Scientist: A tryptophan sits on a strand at this site on a Pantoea DUF1120 domain-containing protein.

The target: MKHPLLLTLVVTACLLTGTAARAECQIQLSEATIAYAPVTRGELLSCPGNSLTSSELRLCDTRHLDITVSCDRSTPITLAFNSAAKDSSHYRFGNGGQATLILHDVFIDNQPVTIDSAGQRGAEMAFTPGSTLRFWQNNAPALGRVLRGKVSITSWISSKETRVNEAQTWELNGAFVTGNPAN

The starting nanobody: DVQLVESGGGLVQPGGSLRLSCAASGRTYGVPGMGWFRQAPGKAREFVVAIDLFGLIKDAVSLEGRFTISRDNAKNTVYLQINSLRPEDTAVYYCASSFSPSIKDFPRPEQYVYWGQGTLVTVSS

Predicted structure:
Amino acid sequence: MKHPLLLTLVVTACLLTGTAARAECQIQLSEATIAYAPVTRGELLSCPGNSLTSSELRLCDTRHLDITVSCDRSTPITLAFNSAAKDSSHYRFGNGGQATLILHDVFIDNQPVTIDSAGQRGAEMAFTPGSTLRFWQNNAPALGRVLRGKVSITSWISSKETRVNEAQTWELNGAFVTGNPAN
Amino acid sequence: DVQLVESGGGLVQPGGSLRLSCAASGRTYGVPGMGWFRQAPGKAREFVVAIDLFGLIKDAVSLEGRFTISRDNAKNTVYLQINSLRPEDTAVYYCASSFSPSIKDFPRPEQYVYWGQGTLVTVSS
Repeated sequence: MKHPLLLTLVVTACLLTGTAARAECQIQLSEATIAYAPVTRGELLSCPGNSLTSSELRLCDTRHLDITVSCDRSTPITLAFNSAAKDSSHYRFGNGGQATLILHDVFIDNQPVTIDSAGQRGAEMAFTPGSTLRFWQNNAPALGRVLRGKVSITSWISSKETRVNEAQTWELNGAFVTGNPAN
Repeated sequence: DVQLVESGGGLVQPGGSLRLSCAASGRTYGVPGMGWFRQAPGKAREFVVAIDLFGLIKDAVSLEGRFTISRDNAKNTVYLQINSLRPEDTAVYYCASSFSPSIKDFPRPEQYVYWGQGTLVTVSS
């Protein structure tokens, strides 16, 4: 009489547990804090694109971050930015200001990718409140372990909010996130 | 810096249509607004239409919706569709880019930092 039966159960359990695991990803930024030098209304008015009739005054310097997402296995990497919304397209910057964050120069496993946000595709894409960026390569979702990209940050303050009696602080606090999208 | 190159101008008959293109090159990220202006011979430059980074549009009310702007972010290109062309639409059409995030600023030419060289549209029978 021979011993039956043990192999079938082990194979089934290994396949279900091993193949269903989500990738674990980590996000690294070149800087955790971006600080602007103190600035006056007069200095802002000297910046290109600002004028006395501007409703919003741009902070003169567009700021830049390098972002890296490293995953322990190949996955359809996603990115979003969570911060207080000013409107459907802009993040709140301090009291009455706003900011945009634009992802560009994106590579997954050293291959260039296209960025998708809500069905719009491009080599550059804004983060928007409530949206998740996805990545495409060869007309399919890009799969990979390492995303590298650049984030360019442009900030504005309301022209009327620059008329202050004492120094004021404007802040944006947020977090980049990655995870499984509902696809 | 950003460079803007218009194309698609030419000679057209009254009642015709034309599509102008504005290709942007260089460091285009962070430039929220793209707009069209025109200048007829002997006249001041006038605002036609503009679009922000997110597709919100400001147009000149006097042009009665005959001018439609669209943006293709994948190609860094903005288009101006001109319908029902009239002889008074004869002008050099300029593409421009603005750092303003607010569409209420778009009619003001001083809000635009980069300008194309222009493309001539002539409407004549």

Colleague: Every structure and binding effect here is predicted, not measured. Numbering is sequential along each chain. Substituted residues are the binder's, and the partners they touch are the target's.

Scientist: In CDR3, Arg108 grazes Thr53 and Val113 rests on Pro48. Would Arg108 to Lys with Val113 to Thr bind less well than the start?

Colleague: No, about as well, by prediction. Lys108 hydrogen-bonds to Thr53's backbone while Thr113 loosens from Pro48, perhaps an even trade. The start remains the working design.

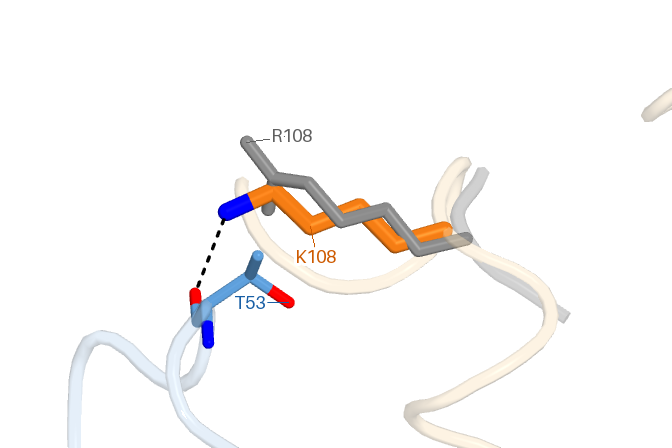
Arg108 to Lys beside Thr53, with the old side chain gray, the new orange and the target blue. Dashes in these pictures mark polar contacts in a single prediction; only those that persist from model to model count as bonds in the text.

Scientist: Tyr29 in CDR1 contacts His104, Glu124 and Ser152; Leu53 in CDR2 brushes Ile102 and Ala126; Pro101 in CDR3 meets Glu56, Gln98 and Trp156. Should Tyr29 to Phe, Leu53 to Lys and Pro101 to Glu worsen binding?

Colleague: Yes, it should be far worse, and no reliable binding arrangement emerges. Glu101 might repel the target's Glu56.

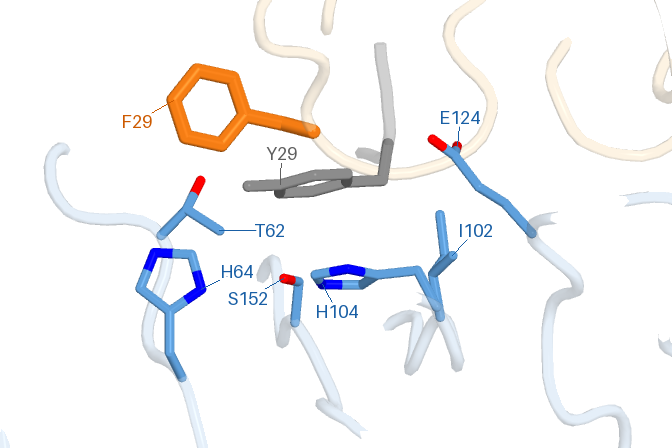
Tyr29 to Phe, overlaid on the earlier pose, near His104 and Glu124.

Scientist: Pro32 in CDR1 and Pro101 both touch Trp156, while Ser102 skims Ser55 and Glu56. Do Pro32 to His, Pro101 to Ser and Ser102 to Asn tighten binding?

Colleague: Yes, predicted binding is tighter, and this becomes the working design. His32 hydrogen-bonds to Thr100, Ser101 to His90 and Asn102 to Ser55. Adding polar partners while keeping contact with Trp156 probably helps.

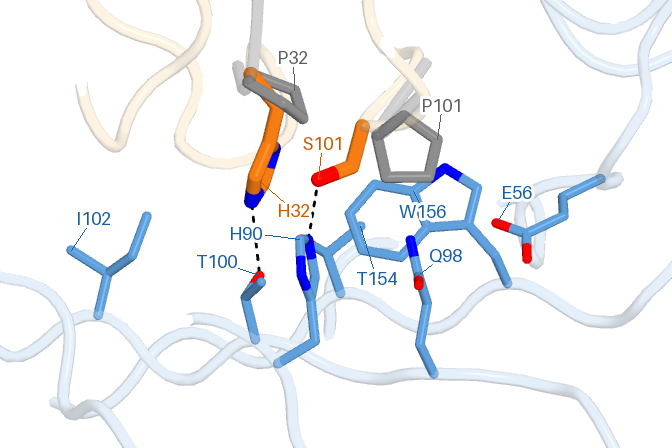
Pro101 to Ser and Pro32 to His around His90, Thr100 and Trp156.

Scientist: Phe54 lies against Ser89, His90, Thr100, Ala126 and Thr128; Asp105 hydrogen-bonds to Ser55. How would you categorise Phe54 to Ile with Asp105 to Glu?

Colleague: Strongly affinity-reducing, as modelled. Glu105 keeps that bond, but Ile54 holds only Ser89, suggesting this patch needs a broad ring.

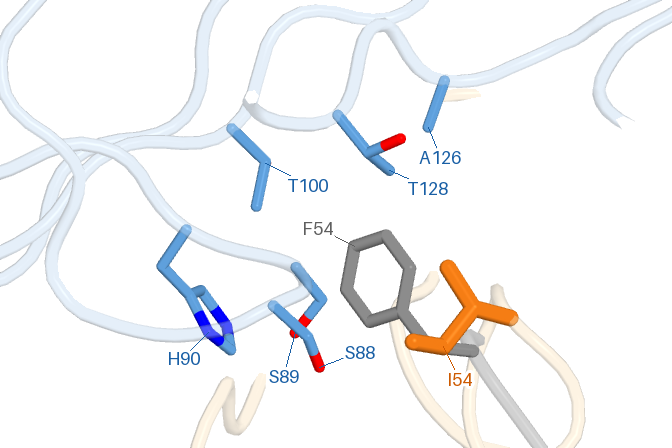
Phe54 to Ile near Ser89, His90 and Thr128.

Scientist: His32 bonds to Thr100, Ser101 bonds to His90, and Ser100 grazes Trp156. Before I order His32 to Gln, Ser100 to Tyr and Ser101 to Asn, do they hurt?

Colleague: Yes, predicted binding suffers badly. With no dependable complex, contacts cannot say why.

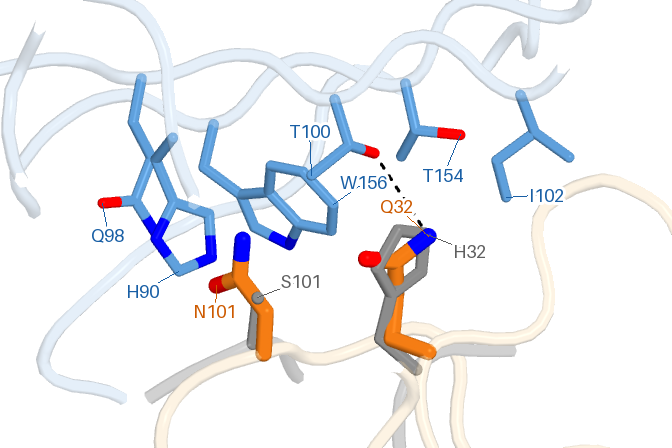
Ser101 to Asn and His32 to Gln near His90 and Thr100.

Scientist: Arg27 in CDR1 forms a salt bridge with Glu124, Leu53 touches Ile102, and Asn102 bonds to Ser55. Would Arg27 to Glu, Leu53 to Phe and Asn102 to Asp weaken binding?

Colleague: Yes, greatly, in the prediction. Phe53 adds contact with Ala126, but the bridge disappears and Asp102 sits near negative Glu56. Mismatched charge is a plausible cause.

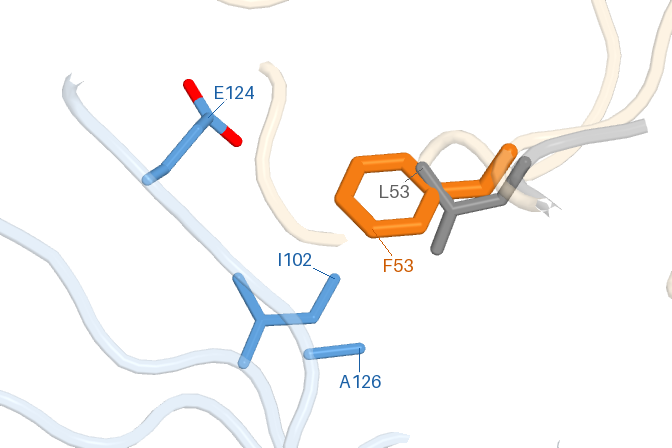
Leu53 to Phe beside Ile102 and Ala126.

Scientist: Ser101 bonds to His90; Asn102 and Asp105 both bond to Ser55. Should a variant with Ser101 to Arg, Asn102 to Asp and Asp105 to Asn bind worse?

Colleague: Yes, far worse is the expectation, with no credible placement. Arginine may be too bulky for serine's spot.

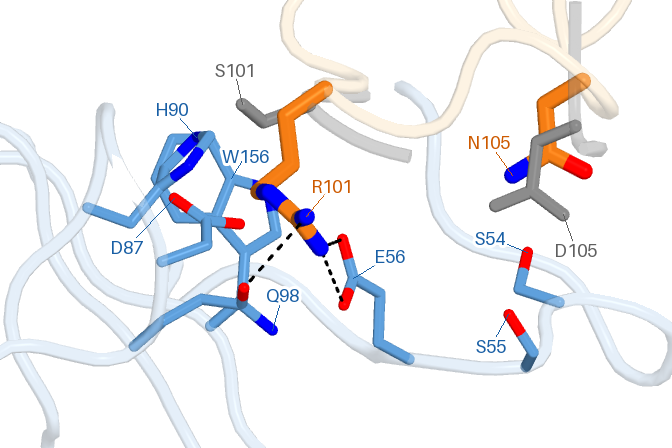
Ser101 to Arg and Asp105 to Asn near His90 and Ser55.

Scientist: Arg27 pairs with Glu124, Tyr29 bonds to His104, and His32 to Thr100. Do Arg27 to Tyr, Tyr29 to Arg and His32 to Asn bind more tightly?

Colleague: No, much less tightly, as computed. Arg29 takes over the Glu124 bridge, but Tyr27 hardly engages and Asn32 retains only Trp156. Losing its contacts with Thr100 and Thr154 may contribute.

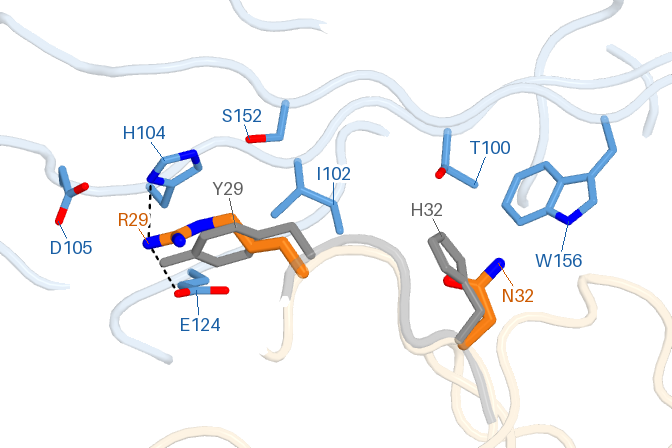
Tyr29 to Arg and His32 to Asn near Glu124 and Trp156.

Scientist: Phe54 covers the His90 patch, Phe99 in CDR3 lies against Pro48 and Arg58, and Arg108 bonds to Thr53's backbone. Categorise Phe54 to Arg, Phe99 to Tyr and Arg108 to Tyr.

Colleague: Predicted to be sharply affinity-reducing. No trustworthy complex forms, though removing the Phe54 ring is again a suspect.

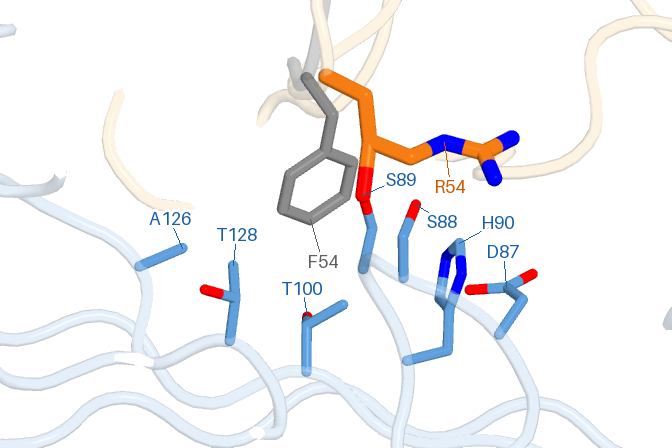
Phe54 to Arg near Ser89, His90 and Ala126.

Scientist: Arg27, Asp105 and Arg108 hold Glu124, Ser55 and Thr53 respectively. Before ordering, do Arg27 to Phe, Asp105 to Glu and Arg108 to Tyr hurt?

Colleague: Yes, modelled binding suffers greatly. Glu105 still bonds to Ser55, but Phe27 shifts to His64, and neither Tyr108 nor the binder's Glu110 bonds to Thr53. Those lost polar links may explain it.

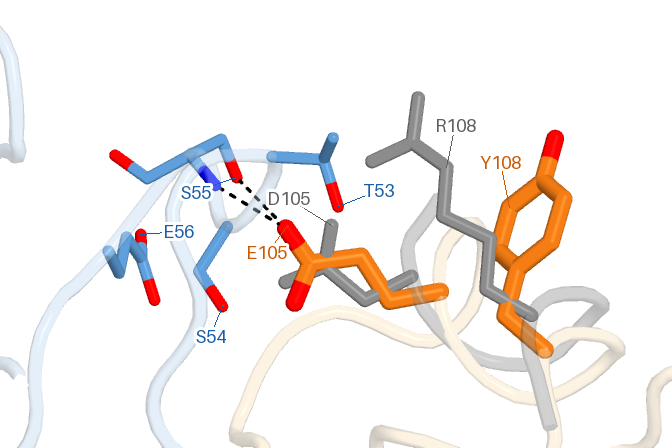
Asp105 to Glu and Arg108 to Tyr near Thr53 and Ser55.

Scientist: Gly30 in CDR1 scarcely reaches Thr62 and Thr154, and Arg108 has its Thr53 bond. Would Gly30 to Ile with Arg108 to Leu bind less well?

Colleague: No, it is predicted to bind better, and both carry forward. Ile30 settles against Thr62 and the binder's Thr28 bonds to Glu124, while Leu108 only brushes Thr53. New packing may outweigh the lost hydrogen bonds, though neither substitution is isolated.

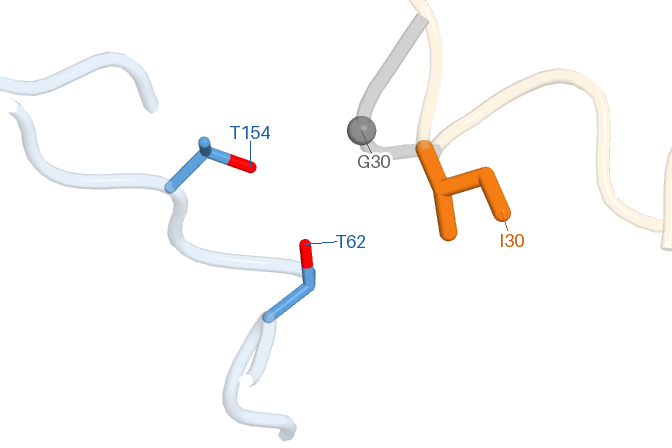
Gly30 to Ile beside Thr62 and Thr154.

Scientist: Phe99 touches Pro48 and Arg58, Ser100 grazes Trp156, and Gln111 bonds to Ser51 and Ser54. In deciding what to keep, should we expect worse from Phe99 to Glu, Ser100 to Met and Gln111 to Ile?

Colleague: No, expect better binding; all three join the working design. Glu99 forms a salt bridge with Arg58 and a backbone bond to Trp156, and Met100 lies against Glu56 and Trp156. Ile111 loses glutamine's bonds, so charge pairing and added packing probably compensate.

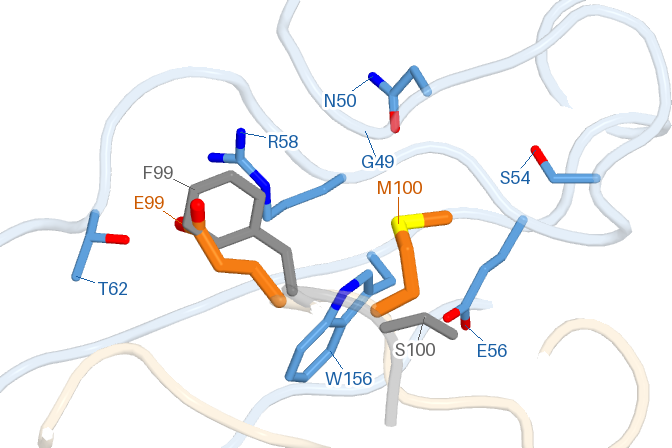
Phe99 to Glu and Ser100 to Met near Glu56, Arg58 and Trp156.

Scientist: Asn102 bonds to Ser55 and Glu56, Ile111 skims Gly49 and Ser54, and Val113 touches Pro48. Do Asn102 to His, Ile111 to Gln and Val113 to Gln tighten binding?

Colleague: No, computed binding is weaker. His102 and Gln113 keep the same partners, and Gln111 gains hydrogen bonds. The binder's framework Ala74 loses its backbone bond to Arg121, but the contacts offer no clear explanation.

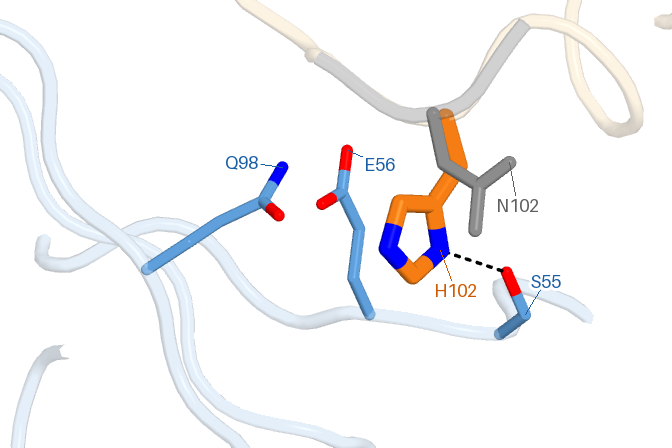
Asn102 to His beside Ser55 and Glu56.

Scientist: Tyr29 lies against His64 and His104, Glu99 pairs with Arg58, and Ser101 now bonds to Glu56 and Gln98. Categorise Tyr29 to Leu, Glu99 to Asp and Ser101 to Lys.

Colleague: Heavily affinity-reducing, by prediction, without a convincing docked structure. Crowding at binder position 101 would fit the other large replacements there.

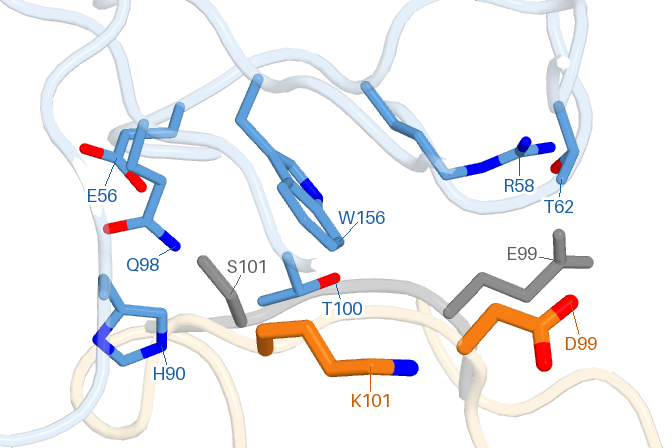
Ser101 to Lys and Glu99 to Asp near Glu56, Arg58 and Gln98.

Scientist: Thr28 bonds to Glu124, Tyr29 meets those histidines, and Phe54 spans the His90 patch. Before I order Thr28 to Glu, Tyr29 to Gly and Phe54 to Val, do they hurt?

Colleague: Yes, expected binding suffers severely. Glu28 has no stable partner, Gly29 merely grazes Glu124, and Val54 reaches only Ser89. Stripping out both rings probably costs too much packing.

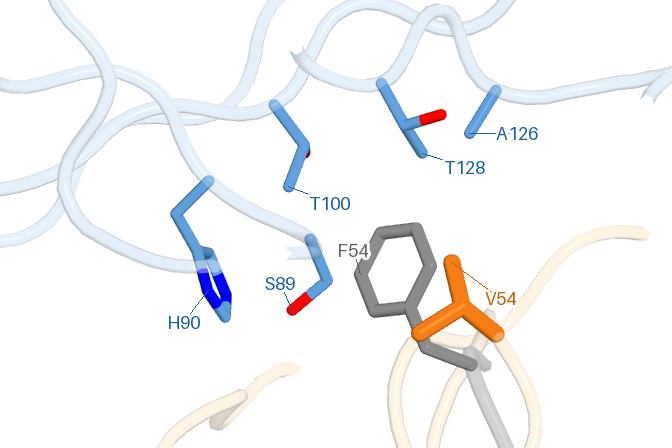
Phe54 to Val near Ser89, His90 and Thr100.

Scientist: Asn102 and Asp105 bond to Ser55, with Asp105 close to like-charged Glu56; Val113 touches Pro48. Would Asn102 to Thr, Asp105 to Lys and Val113 to Ile bind less well?

Colleague: Yes, far less well in the model, with no reliable arrangement. The Ser55 bonds may matter more than relieving repulsion.

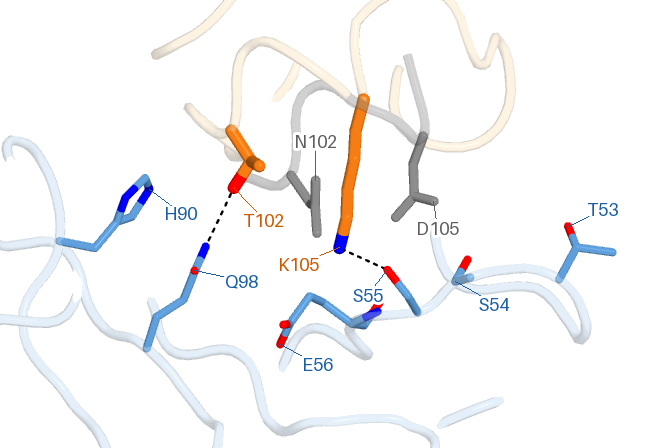
Asp105 to Lys and Asn102 to Thr near Ser55 and Glu56.

Scientist: Which design comes out best?

Colleague: The one carrying Ile30, His32, Glu99, Met100, Ser101, Asn102, Leu108 and Ile111. It has a confidently modelled interface and is predicted to bind far better than the start.

Its sequence: DVQLVESGGGLVQPGGSLRLSCAASGRTYIVHGMGWFRQAPGKAREFVVAIDLFGLIKDAVSLEGRFTISRDNAKNTVYLQINSLRPEDTAVYYCASSEMSNIKDFPLPEIYVYWGQGTLVTVSS

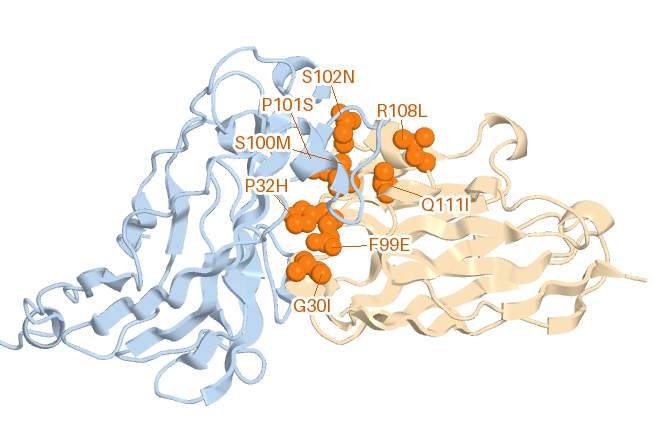
The final complex, target pale blue and binder pale orange, with changed side chains as orange spheres.

Scientist: So what does this target want?

Colleague: The predictions favor rings at binder positions 29 and 54, against the His104 and His90 patches. Around the target's Trp156, they favor His32 bonding to Thr100, an acidic Glu99 facing Arg58, a flexible, nonpolar Met100 and a small, polar Ser101. Asn102 and Asp105 supply hydrogen bonds to Ser55, and Ile30 comes with a predicted gain.

They disfavor losing those rings, replacing the binder's Arg27, placing bulk or charge at its position 101, or putting an acid at 102 beside the target's Glu56. Because every step combines substitutions, each individual preference remains an inference.